# A nanobody against a Hymenobacter single-stranded DNA-binding protein

The target is single-stranded DNA-binding protein from Hymenobacter.

Target sequence: MHQLILTGFLGKDAQVRDAQGAKAIGFSVAVNETFKKAGEKVEQTTWYDCTIWRKEGQTGIAEYLKEGQQVMIQGRPKPGGYKNAQGEFVPTIEVRVTSIELLGRKAGTKAETEKAGAFTEDDDNDLPF

Starting nanobody, numbered sequentially like the target: DVQLVESGGGLVQPGGSLRLSCAASGRTFSTYATGWFRQAPGKAREFVVAIKKDGGTEDAVSLEGRFTISRDNAKNTVYLQINSLRPEDTAVYYCASALEDFTNWLLFERGAQYWGQGTLVTVSS

Predicted structure:
């Protein structure tokens, strides 16, 4: 088993795309950390590039995945990266999401579907109902 | 040293159609994943459609299938066919290419090594 668990905030609204009949909900999650290094406060942000795979008609959670939404994600990590405009390699972490939970919300989250994982167990995004 | 040049933008009426072209120099499109993105004034750039190296295509669900990508390897050109144009389709359209197929198009957008300058499409009556 190869599993990652994190909490963080969406950087911008999720986008739903059609990939040859399957639906993919794509979004990025920022994980912010603060610690001391040599006596100085240091802030670090790690970005995770997340994809939720769904069937037709099962993408309703995307309406709640807006910029600034806090989530808890579980999924399968994959290393990735790209070259930036300066030619430098920028490492990234891709996540195939198996479980998602909306955090910090009061109204509306209980009405969302309790199924989030594509082709895995139904424990992701299990809202309180 | 690859250059991508978009063309075909212009002023069109609502309900019309338009075909954009993305011509590449220096490399063949058959070895690259290619995508189209667009940016309306004051808005974030968004994914439109892409064609993978194997020819499979993906499109944004919000665009309701009105946007179709195709590739002509003999002309080393990728096309974007836009049908049933609406005023909200007004944007600068960008072509981008990457050596890797991506499962998350946010990574494609950030990982694409080659971008065109963009071509403006304006939809107004």
């Amino acid at each position: 088993m190869h599993q990652l668990i994190l909490t963080g905030f969406l950087g911008k609204d999720a986008q739903v795309r059609d990939a040859q009949g399957a639906k993919a909900i794509g979004f990025s999650v920022a994980v912010n950390e603060t610690f001391k290094k040599a006596g100085e406060k240091v802030e670090q942000t790690t970005w995770y590039d997340c994809t939720i795979w769904r069937k037709e008609g099962q993408t309703g959670i995307a309406e709640y995945l807006k910029e600034g939404q806090q989530v808890m994600i579980q999924g399968r990590p994959k290393p990735g990266g790209y070259k930036n405009a300066q030619g430098e390699f920028v490492p990234t972490i891709e996540v195939r999401v198996t479980s998602i939970e909306l955090l910090g919300r009061k109204a509306g989250t209980k009405a969302e579907t309790e199924k989030a994982g594509a082709f895995t167990e139904d424990d992701d995004n299990d809202l309180p109902f | 040293d690859v250059q991508l040049v978009e063309s075909g933008g212009g002023l069109v009426q609502p309900g019309g159609s338009l075909r954009l072209s993305c011509a590449a120099s220096g490399r063949t499109f058959s070895t690259y994943a290619t995508g189209w993105f667009r940016q309306a004034p004051g808005k974030a750039r968004e994914f439109v459609v892409a064609i993978k190296k194997d020819g499979g295509t993906e499109d944004a669900v919000s665009l309701e299938g009105r946007f179709t990508i195709s590739r002509d390897n003999a002309k080393n050109t990728v096309y974007l066919q836009i049908n049933s144009l609406r005023p909200e389709d007004t944007a600068v359209y960008y072509c981008a290419s990457a050596l890797e197929d991506f499962t998350n198009w946010l990574l494609f957008e950030r990982g694409a090594q080659y971008w065109g300058q963009g071509t403006l499409v304006t939809v107004s009556s």

All structures and binding changes here are computed predictions, unconfirmed by measurement.

## CDR2 and CDR3 around the target's Arg17

From what the model says, mutating the binder's glutamate 58 to lysine and asparagine 104 to leucine likely diminishes binding sharply. In the starting design, our reference, Glu58 forms a salt bridge with the target's Arg17, and Asn104 hydrogen-bonds to the backbone of its Cys50. The variant cannot be placed reliably, perhaps because lysine repels Arg17 and leucine's side chain cannot hydrogen-bond.

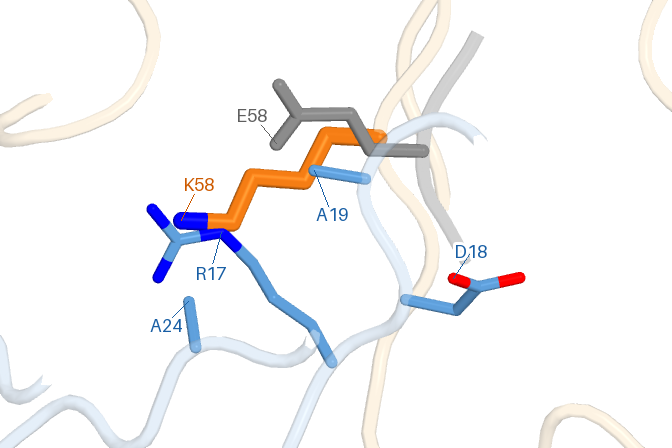
Glutamate 58 to lysine, overlaid on the earlier pose near Arg17 and Ala19, with the old side chain gray, the new orange and target residues blue. Each close-up shows one of several predicted models, with close polar atoms joined by dashes; only those that persist from model to model count as bonds in the text.

When glutamate 58 to arginine and threonine 103 to arginine are introduced, the predicted complex is far weaker. Thr103 makes a backbone hydrogen bond to the target's Arg17, so both new positive charges replace partners of that arginine. Repulsion may explain why no dependable pose emerges.

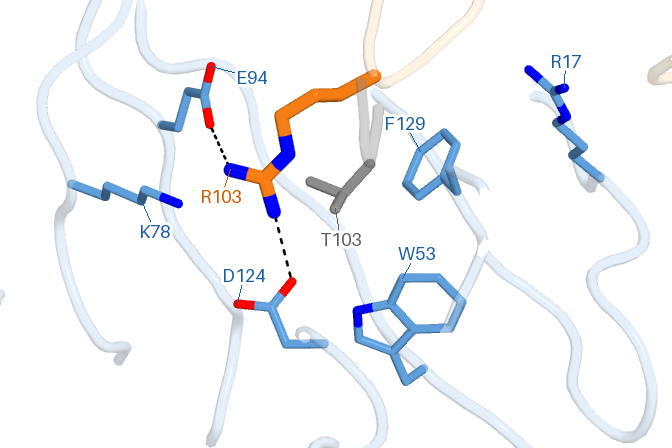
Threonine 103 to arginine, with the target's Arg17, Lys78 and Glu94.

The form carrying phenylalanine 102 to valine, threonine 103 to arginine and glutamate 109 to tyrosine is expected to grip much less tightly. Phe102 has no stable contact to lose, but tyrosine cannot reproduce Glu109's salt bridge with the target's Lys12. The pose is again uncertain, and blame cannot be apportioned.

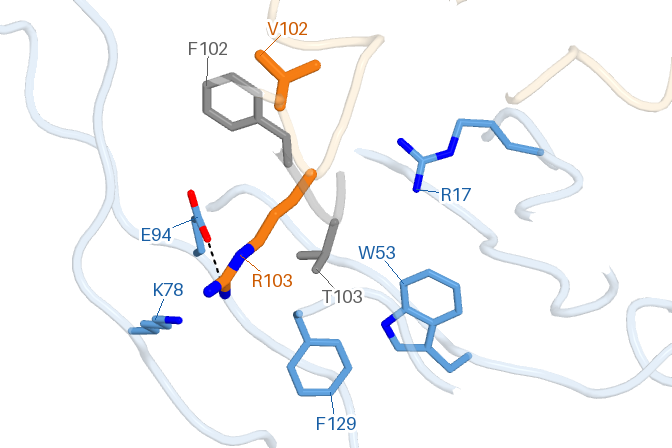
Threonine 103 to arginine and phenylalanine 102 to valine, with the target's Arg17, Trp53 and Glu94.

## CDR3 against the target's strands

Together, threonine 103 to lysine, leucine 106 to threonine and leucine 107 to histidine likely diminish binding, according to the model. In the reference, Leu106 rests against the target's Lys12, Phe27 and Ser28, and Leu107 against its Asp49, Thr92 and Glu94. Polar replacements may cover these surfaces poorly, though the variant's position is unresolved.

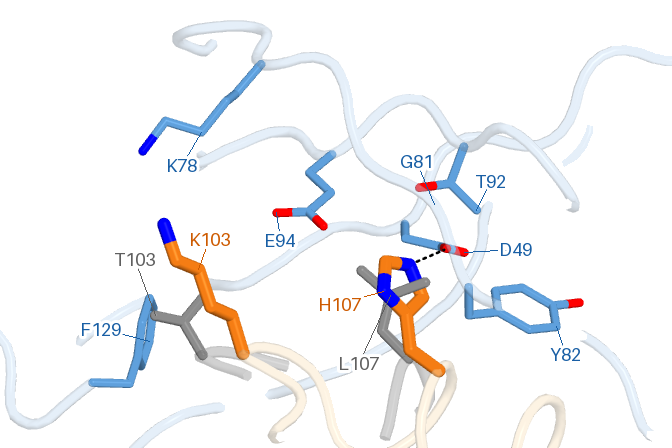
Leucine 107 to histidine and threonine 103 to lysine, with the target's Asp49, Tyr82, Thr92 and Glu94.

With glutamate 58 to tyrosine and arginine 110 to leucine, the computed complex is far weaker. Arg110 pairs with the target's Asp49 and leans on its Tyr82, so this variant removes the charges behind two salt bridges. It finds no convincing pose, and the starting design remains the reference.

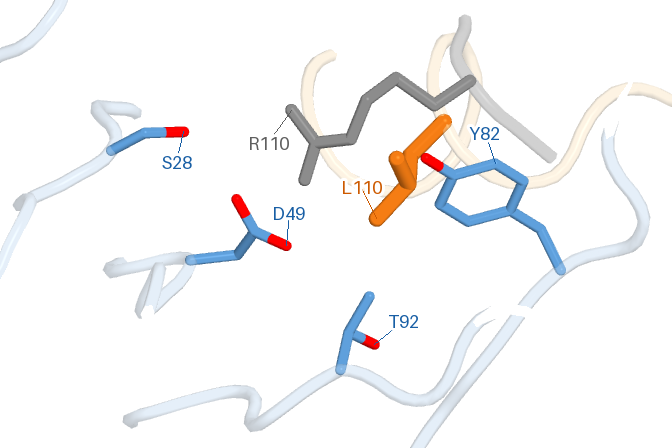
Arginine 110 to leucine, overlaid on the earlier pose beside the target's Asp49 and Tyr82.

## Peripheral positions and Leu107

The form with glycine 56 to serine and glutamine 113 to alanine is predicted to grip more tightly, and becomes the reference. Serine only grazes the target's Gln20, as glycine does. Alanine gives up a faint contact with the target's Lys83, and Arg110 stops leaning on its Tyr82. These contacts do not explain the gain.

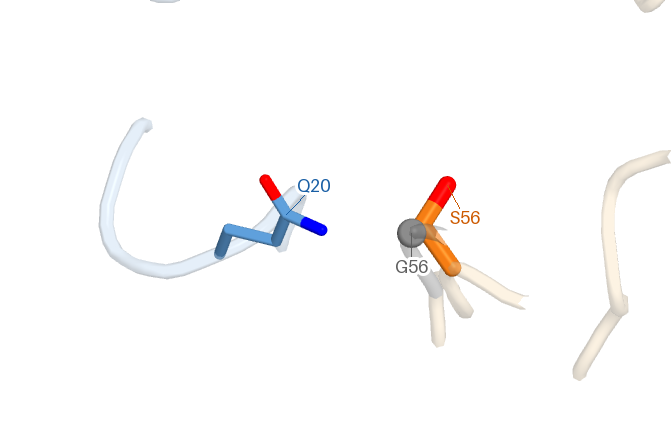
Glycine 56 to serine, beside the target's Gln20.

The model suggests that lysine 53 to tryptophan with leucine 107 to arginine greatly diminishes binding. The binder's Lys53 has no lasting contact, whereas Leu107 in this reference sits against the target's Tyr82 and Thr92. A long, charged side chain may fit badly there, but no trustworthy pose shows how.

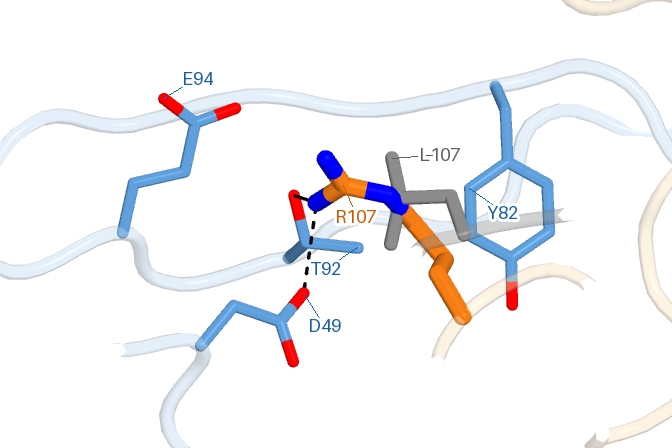
Leucine 107 to arginine, with the target's Asp49, Tyr82, Thr92 and Glu94.

When threonine 31 to isoleucine accompanies leucine 107 to arginine, the modelled complex is also much weaker. Position 31 stays clear of the target. Arg107 gains salt bridges with the target's Asp49 and Glu94 but loses leucine's contacts with Tyr82 and Thr92, while the binder's Arg45 loses a backbone hydrogen bond to the target's Lys12. New charge pairs apparently need not compensate for lost nonpolar packing.

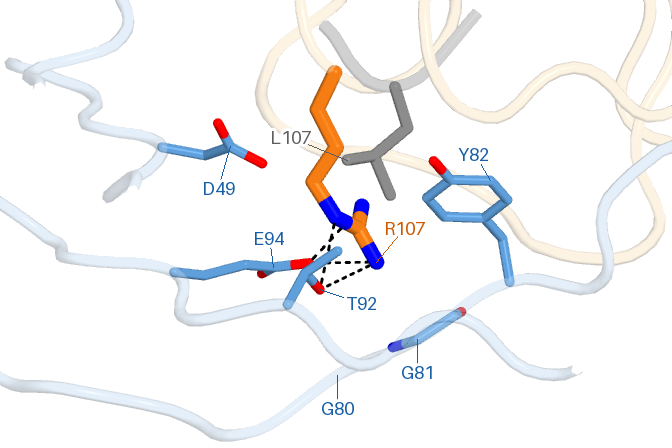
Leucine 107 to arginine, among the target's Asp49, Tyr82, Thr92 and Glu94.

## The surface around the target's Tyr82

The form combining alanine 33 to aspartate, serine 56 to glycine and leucine 99 to glutamate is expected to grip less tightly. Leu99 lies against the target's Asn84, whereas glutamate merely brushes its Lys83, and Arg45's hydrogen bond again disappears. Contacts at 33 and 56 are unchanged. Lost packing may matter, though the variant also undoes an earlier mutation.

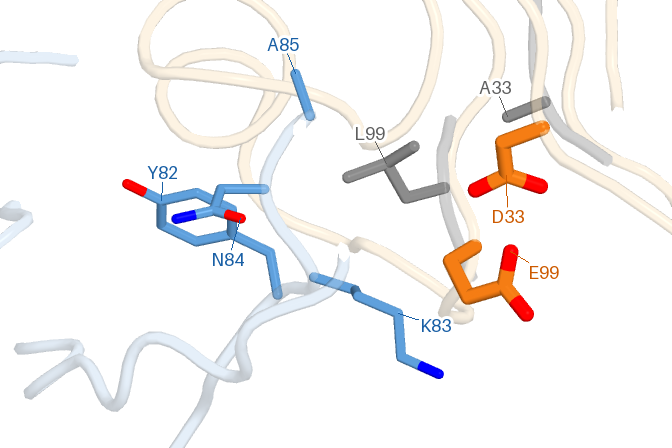
Leucine 99 to glutamate and alanine 33 to aspartate, with the target's Lys83 and Asn84.

By the model's account, phenylalanine 102 to arginine with alanine 112 to isoleucine likely diminishes binding. Both original residues touch the target's Tyr82 in this reference. Arginine only skims the target's Pro79 and Gly81, isoleucine makes no steady contact, and Arg45's bond is lost. New packing by Leu99 on the target's Lys83 and Arg110 on its Tyr82 seems insufficient compensation.

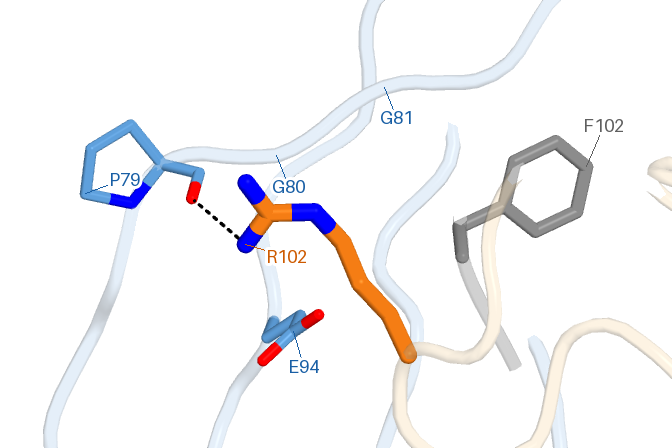
Phenylalanine 102 to arginine, with the old binder overlaid on the new pose near the target's Pro79 and Gly81.

When asparagine 104 to glycine, glutamate 109 to lysine and glycine 111 to isoleucine are introduced, the predicted complex is far weaker. Glycine cannot supply Asn104's current hydrogen bond to the target's Glu94. Lysine could repel the target's Lys12, and isoleucine could crowd its Tyr82, which Gly111 lightly touches. Without a reliable pose, these remain guesses.

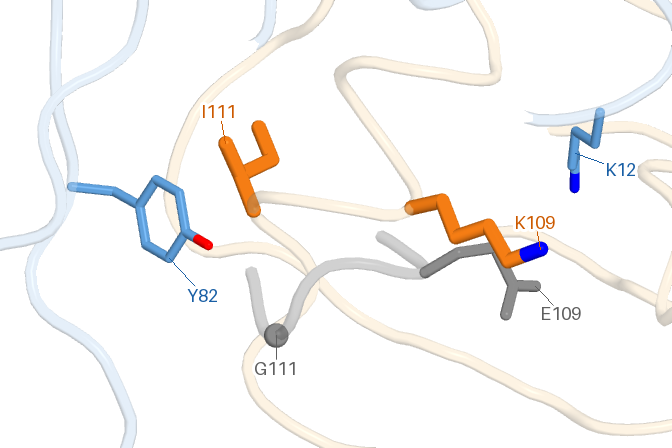
Glutamate 109 to lysine and glycine 111 to isoleucine, overlaid on the earlier pose near the target's Lys12 and Tyr82.

## CDR3 and the neighboring loops

The form with threonine 31 to aspartate and tryptophan 105 to proline is computed to grip more tightly, and becomes the reference. Asp31 makes no persistent contact, while proline keeps tryptophan's packing on the target's Arg17. Glu58 now also packs against that arginine, and Asn104 against the target's Gly26. Proline may help shape the loop, though its effect is not isolated. Arg45's bond disappears here too, so it seems dispensable.

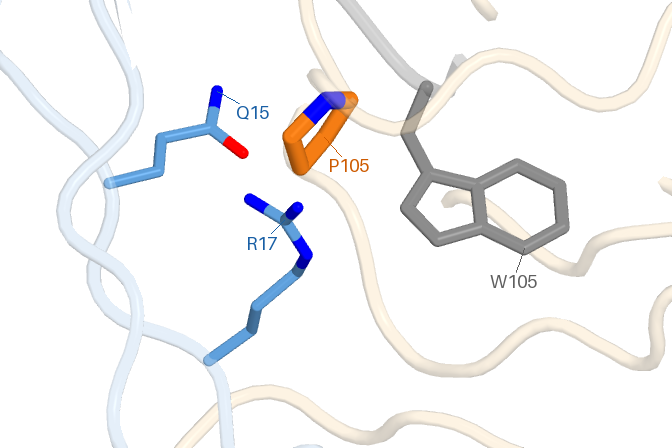
Tryptophan 105 to proline, beside the target's Gln15 and Arg17.

From what the model says, phenylalanine 29 to leucine, lysine 52 to asparagine and alanine 113 to glutamine likely enhance binding, giving a new reference. Positions 29 and 52 stay off the target, but the restored Gln113 hydrogen-bonds to the backbone of its Lys83. Glu100, Phe102 and Pro105 gain packing on the target's Tyr82, Arg17 and Gln15, respectively. These additions may outweigh losing Asn104's contact with the target's Gly26 and Glu109's salt bridge with its Lys12.

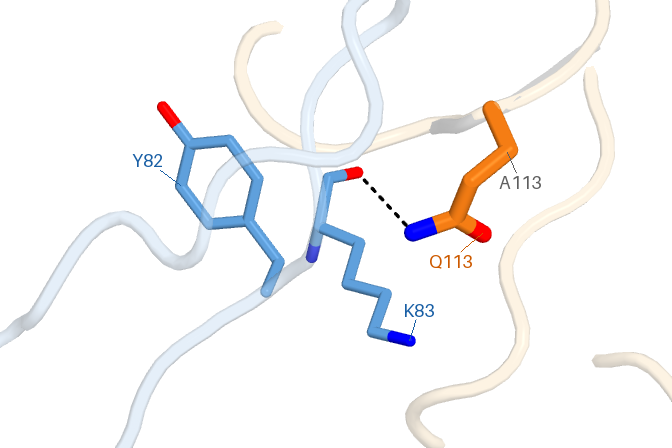
Alanine 113 to glutamine, with the target's Tyr82 and Lys83.

With glutamate 109 to aspartate and glycine 111 to glutamate, the modelled complex is much weaker. Glu109 now only grazes the target's Lys12, and Gly111 its Tyr82 and Lys83. Such light contacts explain little, and the variant has no clear pose. The loop may need glycine's small size or flexibility.

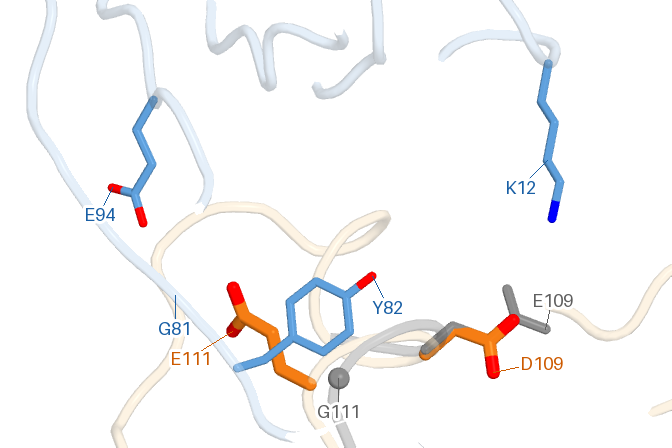
Glycine 111 to glutamate and glutamate 109 to aspartate, with the target's Lys12, Tyr82 and Glu94.

The form with glutamate 100 to glutamine and leucine 107 to valine is predicted to grip far less tightly. Gln100 still lies against the target's Tyr82, but valine reaches only its Asp49, losing leucine's contacts with Tyr82, Thr92 and Glu94. Glu58's packing on the target's Arg17 also goes, as do hydrogen bonds from Thr103 to its Glu94 and Asn104 to its Phe27 backbone. Valine is probably too short.

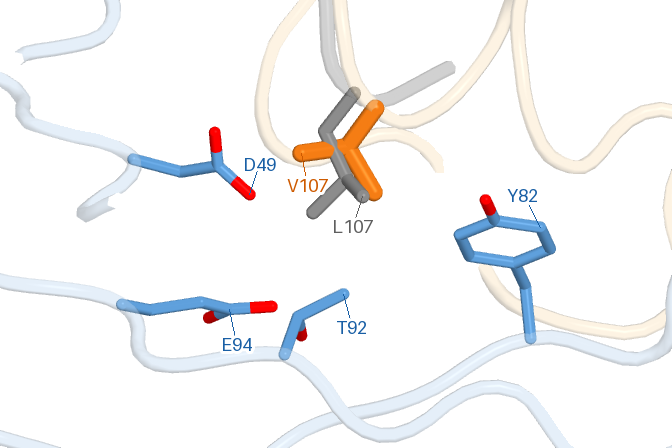
Leucine 107 to valine, with the target's Asp49, Tyr82, Thr92 and Glu94.

## What this target wants

The best design is the last reference, with far stronger predicted binding than the start. It carries phenylalanine 29 to leucine, threonine 31 to aspartate, lysine 52 to asparagine, glycine 56 to serine and tryptophan 105 to proline.

Final sequence: DVQLVESGGGLVQPGGSLRLSCAASGRTLSDYATGWFRQAPGKAREFVVAINKDGSTEDAVSLEGRFTISRDNAKNTVYLQINSLRPEDTAVYYCASALEDFTNPLLFERGAQYWGQGTLVTVSS

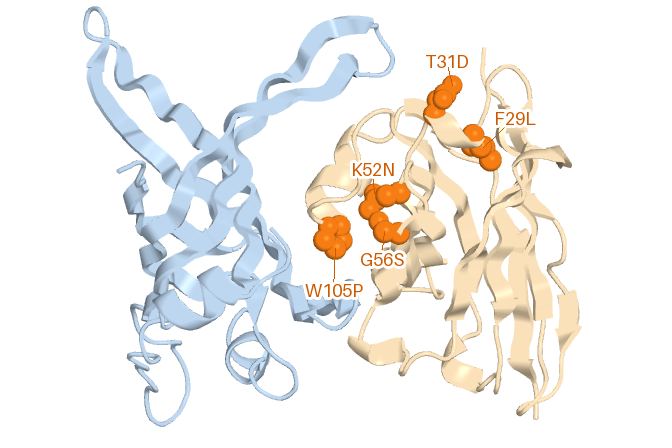
The final complex, with the target pale blue, the binder pale orange and side chains that differ from the start as orange spheres.

The predictions favor surrounding the target's Arg17 with an acidic Glu58 and nonpolar Phe47, Phe102 and Pro105. Nearby, the binder's Asp59 and Val61 pair backbone to backbone with the target's Asp18 and Val16.

Along CDR3, they favor small polar hydrogen-bonding residues at 103 and 104, leucines at 106 and 107 to cover the target's Phe27, Tyr82 and Thr92, and Arg110 opposite its Asp49. Glutamine at 113 can reach the target's Lys83 backbone.

They disfavor positive charge at 58 or 103, shorter or polar replacements for Leu107, and bulk at 111. Because every variant combines mutations, these preferences remain inferences.